# Remodelling a helical minibinder against an Mrr domain protein

The target was a restriction endonuclease type IV Mrr domain-containing protein: MSTSPTQLTLKALRKQGYRAAVVEKWNHHVKIRQDLFGIIDVLAVGNGETVAVQCTTYSNVSSRVNKIADSDAIDDIRDAGWKVLVHGWRKPKHRWECREVDVS

The starting design was a 90-residue minibinder: QSLLEETRELLRQTAELLEEAGGADSPEERDLRRRYRKVKALRAELKREAAKGGEKRLRKVHIKLLAARFEAQEALRDAEERRRERERRQ

Folding the sequences together gives this model.
Amino acid sequence: MSTSPTQLTLKALRKQGYRAAVVEKWNHHVKIRQDLFGIIDVLAVGNGETVAVQCTTYSNVSSRVNKIADSDAIDDIRDAGWKVLVHGWRKPKHRWECREVDVS
Amino acid sequence: QSLLEETRELLRQTAELLEEAGGADSPEERDLRRRYRKVKALRAELKREAAKGGEKRLRKVHIKLLAARFEAQEALRDAEERRRERERRQ
Repeated sequence: MSTSPTQLTLKALRKQGYRAAVVEKWNHHVKIRQDLFGIIDVLAVGNGETVAVQCTTYSNVSSRVNKIADSDAIDDIRDAGWKVLVHGWRKPKHRWECREVDVS
Repeated sequence: QSLLEETRELLRQTAELLEEAGGADSPEERDLRRRYRKVKALRAELKREAAKGGEKRLRKVHIKLLAARFEAQEALRDAEERRRERERRQ
């Protein structure tokens, strides 16, 4: 019923020609959501690149950018040549819109 | 270079608006002052890191400044819109 930021990003990337998958998982044992490398919700390949996306709401974009900037993993991900994005979704009227920040 | 120039202009516009507000302490103006200080501090840090040549530190501060600039731009628009609303009601 409700549309999550992760599903919105997945749909958008697939429209752009990427093969994309959700890579965060709910861990029932410790009751937490486990992002890939602590910072990635969706991973996509295609168009000659690897794209990793942290998906959130529009108002949380800055918080997630800071989380990625402070991550122990981001240098290794960049060194591997991945493009890293934050997607912030909102629906101010009847259409979804996305704020995209390249944090590579 | 472009981010440093863009944030310099943002800081100028923000200072001008806050001076014209005449000491009004609305929630929007308090938020804008807070974000102004953060952008100013991160901009200064970015300049220091660029002078040192440390790429990892520079990249980290650059990304943080991008986020802080975005928040300050939105806060500036909100404060401008609130001031225009006050002026229409007078």

Helix 3 of the binder lay across a site of mixed chemistry. The target offered a nonpolar patch (V65, A69 and V103), bordered by acidic D70 and D75, basic R78 and R99, and the hydroxyl-bearing Y58 and S62. All structures and binding effects described here, however plausible, were computed rather than measured. Each mutant was made from, and compared with, the best design so far, called the baseline.

## 1. R59→K and K64→R

Binder R59 rested against the like-charged target R78, while binder K64 touched target A69 and formed a salt bridge with target D70. The mutant ranked far worse. It could not be placed reliably on the target. Both mutations preserved charge, so side-chain shape or hydrogen bonding may have mattered.

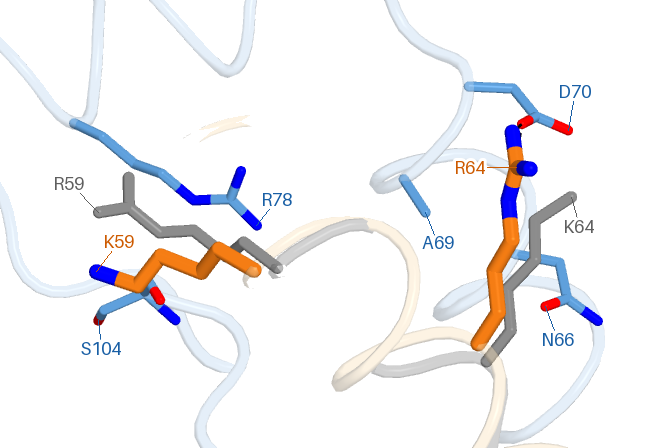
K64→R and R59→K near target A69, D70 and R78, with old side chains gray, new ones orange and target residues blue. These views use one predicted model apiece and draw its polar contacts as dashes; the description keeps to bonds found in a majority of the models.

## 2. I63→Q and A67→T

Binder I63 sat on target V65, A69 and V103. Binder A67 touched target S62 and V65, with a backbone hydrogen bond to the serine. The pair was expected to reduce affinity sharply. No dependable complex emerged; a polar glutamine probably suited the nonpolar patch poorly, although the threonine may have contributed.

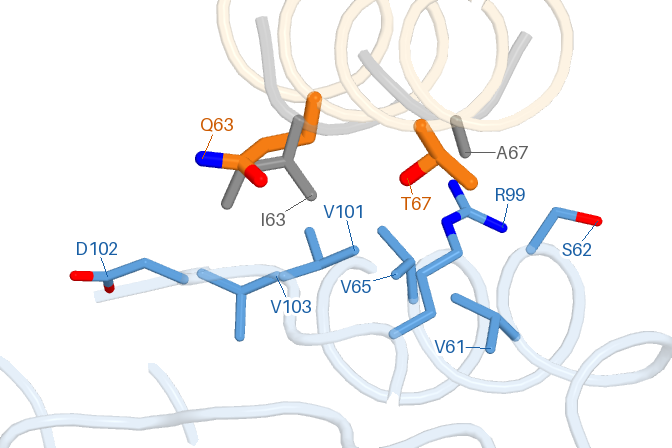
I63→Q and A67→T near target S62, V65 and V103.

## 3. R59→H and A67→Y

These mutations replaced the arginine beside target R78 and the alanine on target S62 and V65. The mutant underperformed badly in silico. Its binding mode was uncertain, and the effects of the two new rings could not be separated.

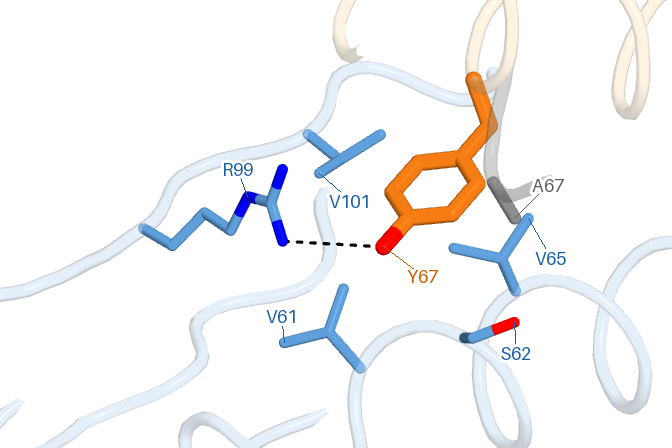
A67→Y among target V61, S62, V65, R99 and V101.

## 4. L66→Y and E71→I

On helix 3, L66 only grazed target D102, whereas E71 lay against target S62 and hydrogen-bonded to it. The changes were predicted to be very harmful. No clear placement was found. Isoleucine could not supply the glutamate's hydrogen bond, which was one possible cause.

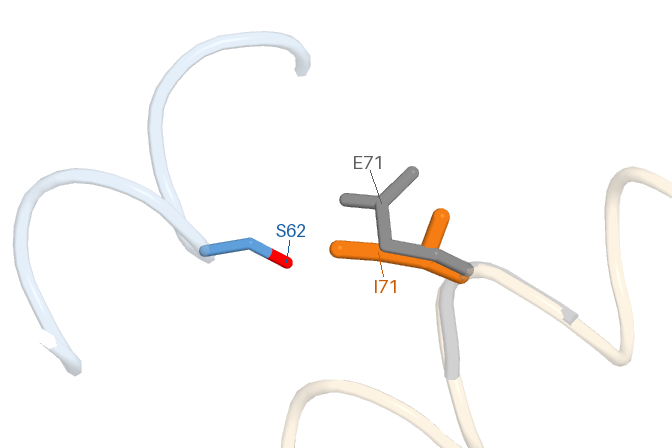
E71→I beside target S62, with the mutant superimposed on the baseline pose.

## 5. K56→M, R59→P and A67→I

Binder K56 formed a salt bridge with target D75, R59 leaned on target R78, and A67 met target S62 and V65. This combination ranked far below the baseline. It gave no trustworthy complex, perhaps because proline disrupted helix 3 while methionine removed a charge pair.

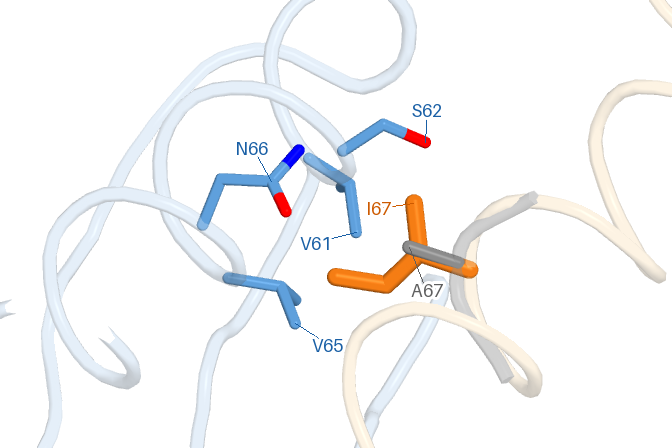
A67→I near target V61, S62, V65 and N66, with the mutant overlaid on the baseline pose.

## 6. K60→Y and E71→Q

Binder K60 paired with target D70, and E71 hydrogen-bonded to target S62. The modelled interaction became much weaker. The binder's position was unresolved; losing the lysine's salt bridge was a plausible cause, but was not tested alone.

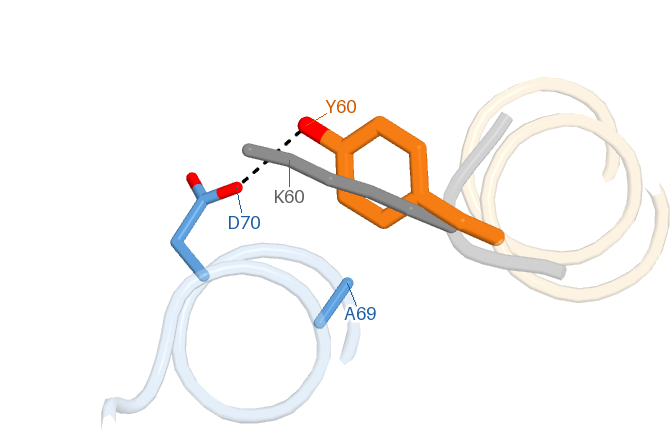
K60→Y beside target A69 and D70.

## 7. L66→K and F70→M

Binder L66 brushed target D102, and F70 rested on target Y58 and R99. The mutant ranked worse, leaving the starting design as the baseline.

Binder K66 gained a hydrogen bond to the backbone of target D102, and K64 reached target N66. Binder M70 touched target R99 and V101 but no longer Y58. The new contacts may not have repaid the loss of aromatic packing.

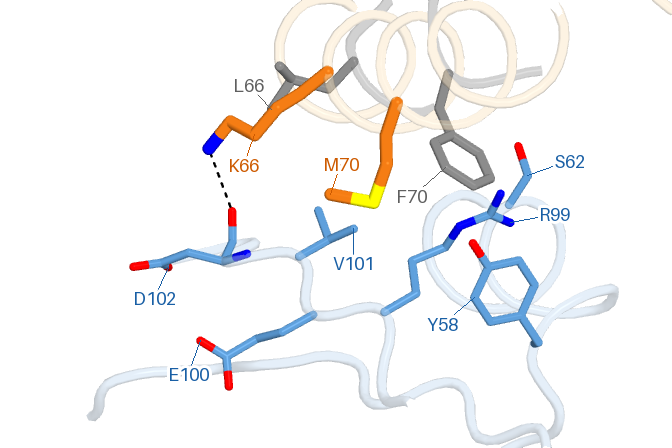
F70→M and L66→K near target Y58, R99, V101 and D102.

## 8. L11→F, H62→R and A67→Y

Neither L11 in helix 1 nor H62 in helix 3 had a lasting target contact, while A67 touched target S62 and V65. The mutant outperformed the starting design in silico and became the baseline.

The binder shifted on the target. Its Y67 covered target V61, S62, V65 and V101 and hydrogen-bonded to target R99, suiting a nonpolar surface with a polar rim. Binder R62 bonded to the backbone of target S104, despite lying against positive target R78. Binder I63 reached target I74, and R59 left target R78 for a salt bridge with target D75. Binder K56 and K64 lost their packing against target D75 and A69, respectively.

The same tyrosine had fared poorly in mutant 3, so its value probably depended on the accompanying mutations.

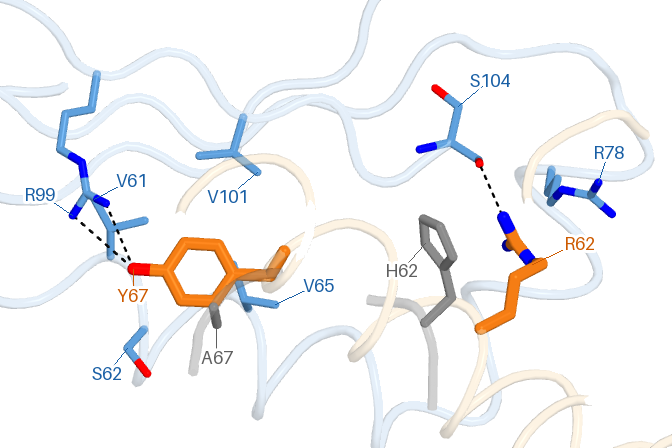
A67→Y and H62→R with target V61, V65, R78, R99, V101 and S104.

## 9. K56→E, R62→K and E71→A

In the new baseline, K56 formed a salt bridge with target D72, R62 bonded to target S104, and E71 skimmed target R99. A large loss of affinity was predicted. No reliable arrangement emerged. Glutamate may have repelled target D72, and lysine may have been a poor substitute for arginine's longer, branched hydrogen-bond donor.

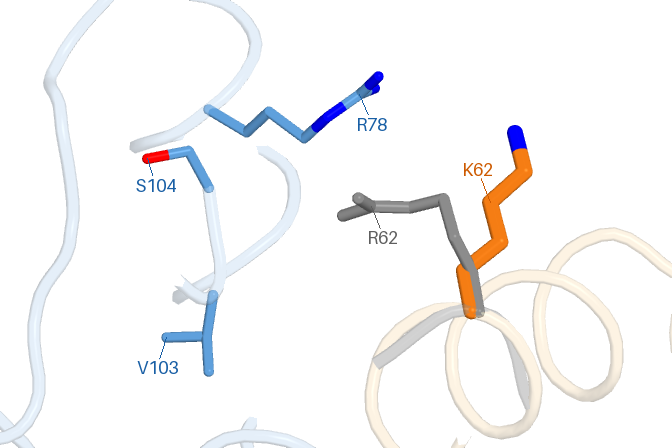
R62→K near target R78, V103 and S104, with the mutant superimposed on the baseline pose.

## 10. R62→F, L66→I and E71→Y

Binder R62 contacted target R78 and S104, L66 now lay on target V103, and E71 hardly reached target R99. The mutant ranked far worse. Its placement was uncertain, but phenylalanine could not have kept the arginine's hydrogen bond, a likely part of the cost.

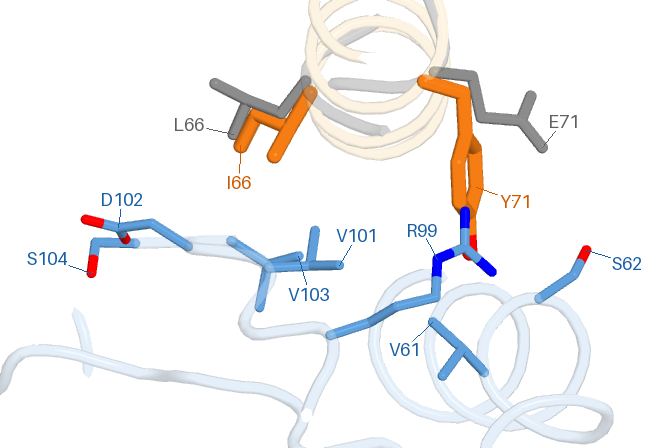
E71→Y and L66→I near target S62, R99 and V103, with the mutant overlaid on the baseline pose.

## 11. E28→K, K38→E and V39→I

Binder E28, in a loop, and K38 and V39, in helix 2, made no persistent contact with the target. Together the mutations were expected to enhance affinity, and all were carried forward.

Binder E6 gained a salt bridge with target R78, and R59 gained one with target D79. However, K28 approached like-charged target R99, as R59 did target R78. The benefit may have been indirect, since the mutated residues' own contacts did not explain it.

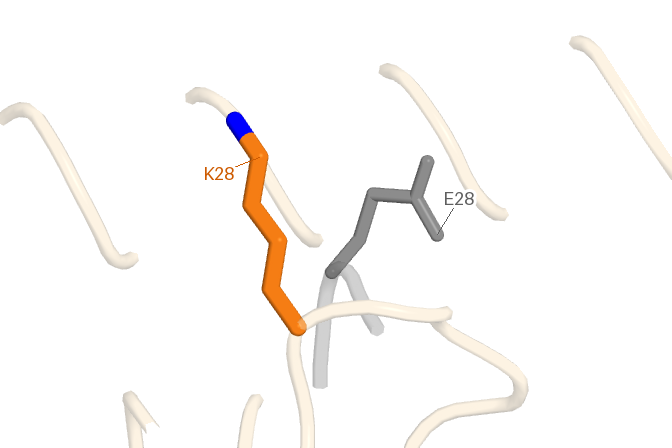
E28→K, with the earlier binder superimposed on the mutant's pose and no target residue near enough to draw.

## 12. D25→I, L42→R and I63→F

The binder's loop residue D25 and helix 2 residue L42 lacked steady contacts, whereas I63 nestled against target I68, A69 and I74. The modelled interaction weakened greatly. No convincing complex formed. Phenylalanine may have been too bulky for this patch, or the other mutations may have disturbed the binder itself.

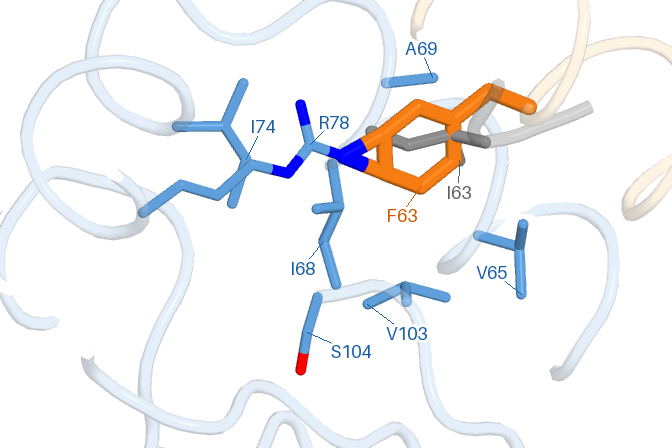
I63→F among target V65, I68, A69, I74 and V103.

## 13. R62→Q, Y67→Q and F70→M

Binder R62 bonded to target S104, Y67 covered target V61, S62, V65 and V101, and F70 lay on target R99 and V101. Replacing them was predicted to be severely harmful. The binding mode became unclear, plausibly because both aromatic rings and the arginine were removed at once.

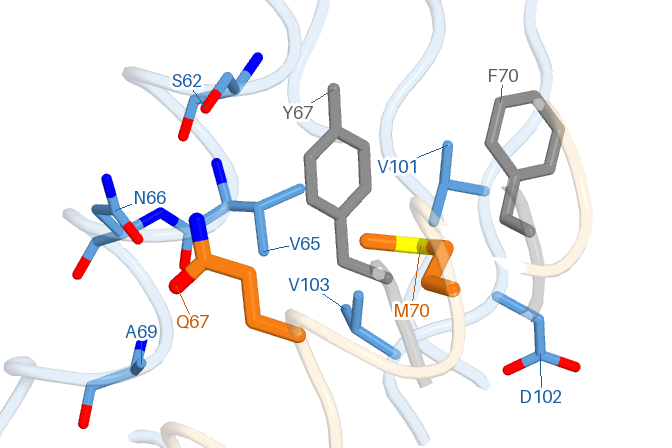
Y67→Q and F70→M near target S62, V65 and V101, with the mutant overlaid on the baseline pose.

## 14. L4→V and R59→N

L4 in helix 1 had no regular target partner. Binder R59 formed salt bridges with target D75 and D79 but sat close to target R78. The mutant ranked better and became the baseline.

Binder N59 hydrogen-bonded to target D75, while V4 made no steady contact. The short, neutral amide probably kept a polar link without repelling target R78, though a contribution from the valine could not be excluded.

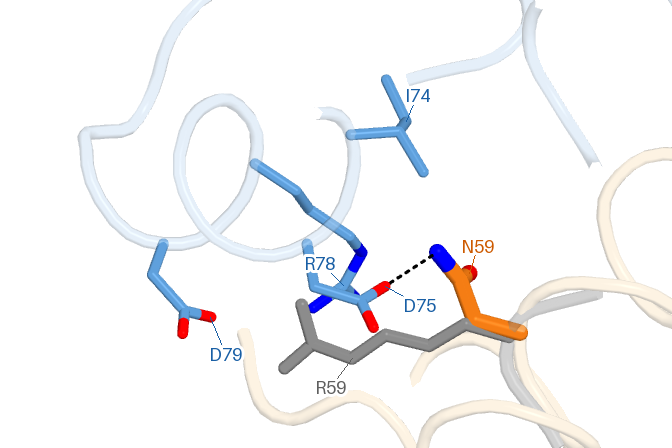
R59→N beside target I74, D75, R78 and D79.

## 15. T14→I and K47→A

Neither T14 in helix 1 nor K47 in helix 2 consistently touched the target. In silico, the mutant underperformed by a wide margin. It had no dependable placement. Direct contacts offered no explanation, although the binder's own helix packing might have changed.

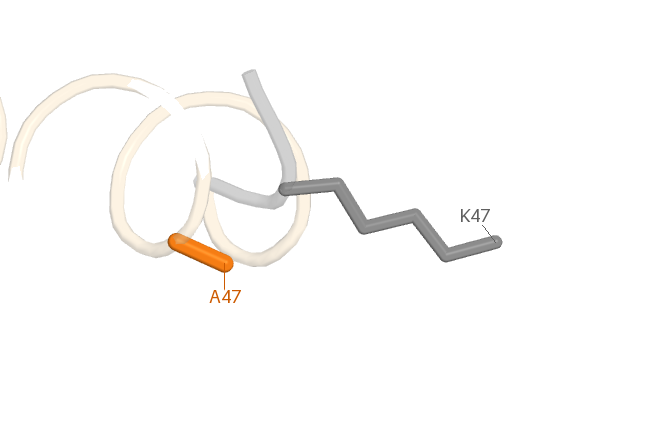
K47→A, with the mutant superimposed on the baseline pose and no target residue near enough to draw.

## 16. L17→V, N59→R and Y67→L

L17 in helix 1 lacked a lasting contact, and binder N59 bonded to target D75. Binder Y67 spanned target V61, S62, V65 and V101 and bonded to target R99. The mutations were expected to reduce affinity greatly.

Binder L67 reached only target S62 and V65, and R59 again pressed against target R78. As the binder shifted, R62 gained bonds to target D102 and F70 met target V61, but E6 and K60 lost their salt bridges with target R78 and D70. Reduced coverage of the valines and renewed repulsion were both likely contributors.

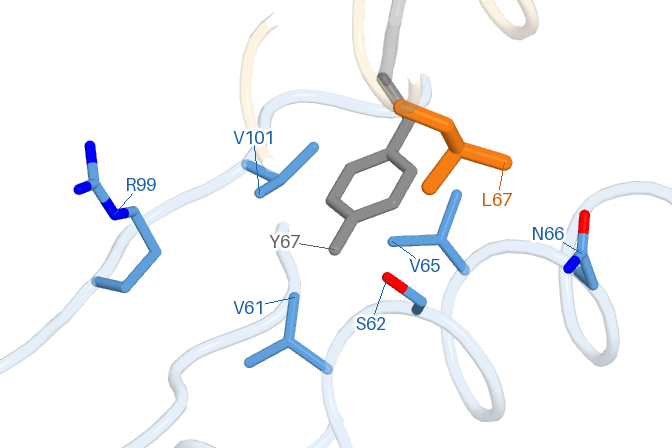
Y67→L among target V61, S62, V65, R99 and V101.

## 17. Q13→E, D25→I and P27→E

Binder Q13, in helix 1, and D25 and P27, in a loop, had no stable target contacts. The mutant ranked worse and was not kept. The replacements made no such contacts either, leaving the decline unexplained at the interface.

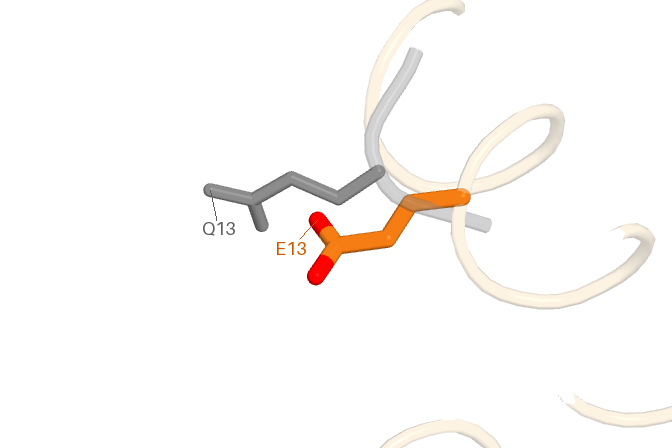
Q13→E, with no target residue near enough to draw.

## The final design and what the target favored

The best design was mutant 14: QSLVEETRELFRQTAELLEEAGGADSPKERDLRRRYREIKALRAELKREAAKGGEKRLNKVRIKLLYARFEAQEALRDAEERRRERERRQ

It carried L4→V, L11→F, E28→K, K38→E, V39→I, R59→N, H62→R and A67→Y. It ranked far better than the start, and its interface was predicted with confidence.

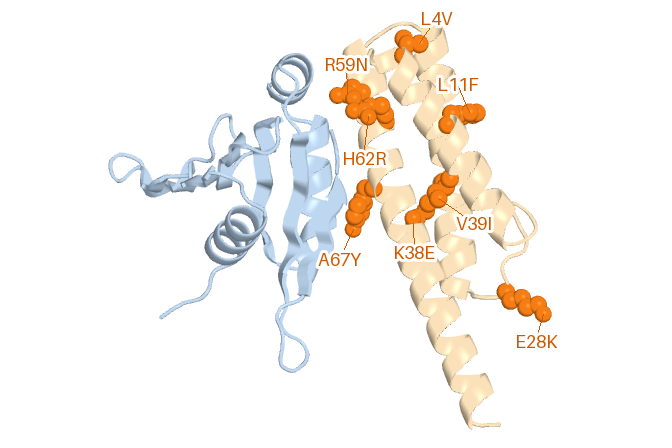
The whole final complex, with the target pale blue, the binder pale orange and side chains that differ from the start as orange spheres.

The predictions favored a nonpolar stripe along binder helix 3: aliphatic I63 on target A69 and V103, L66 on target V103, and aromatic F70 on target R99 and V101. Within it, binder Y67 combined a broad ring for the target's valines with a hydrogen bond to target R99.

Around this stripe, they favored matched polar groups: neutral N59 for target D75, positive K60 for target D70, and the donors K56 and R62 for the backbones of target S71 and S104. The binder's acidic E6 and E74 paired with target R78 and R99, and its L3 also rested on target R78.

The predictions disfavored mutants with glutamine or phenylalanine at binder position 63, proline within helix 3, or replacements for K56, K60, R62, Y67 or F70. Every mutant altering binder L66 or E71 also ranked lower, and changes outside the interface were not reliably harmless. Because the mutations always came in groups, these preferences applied most firmly to combinations and only tentatively to single residues.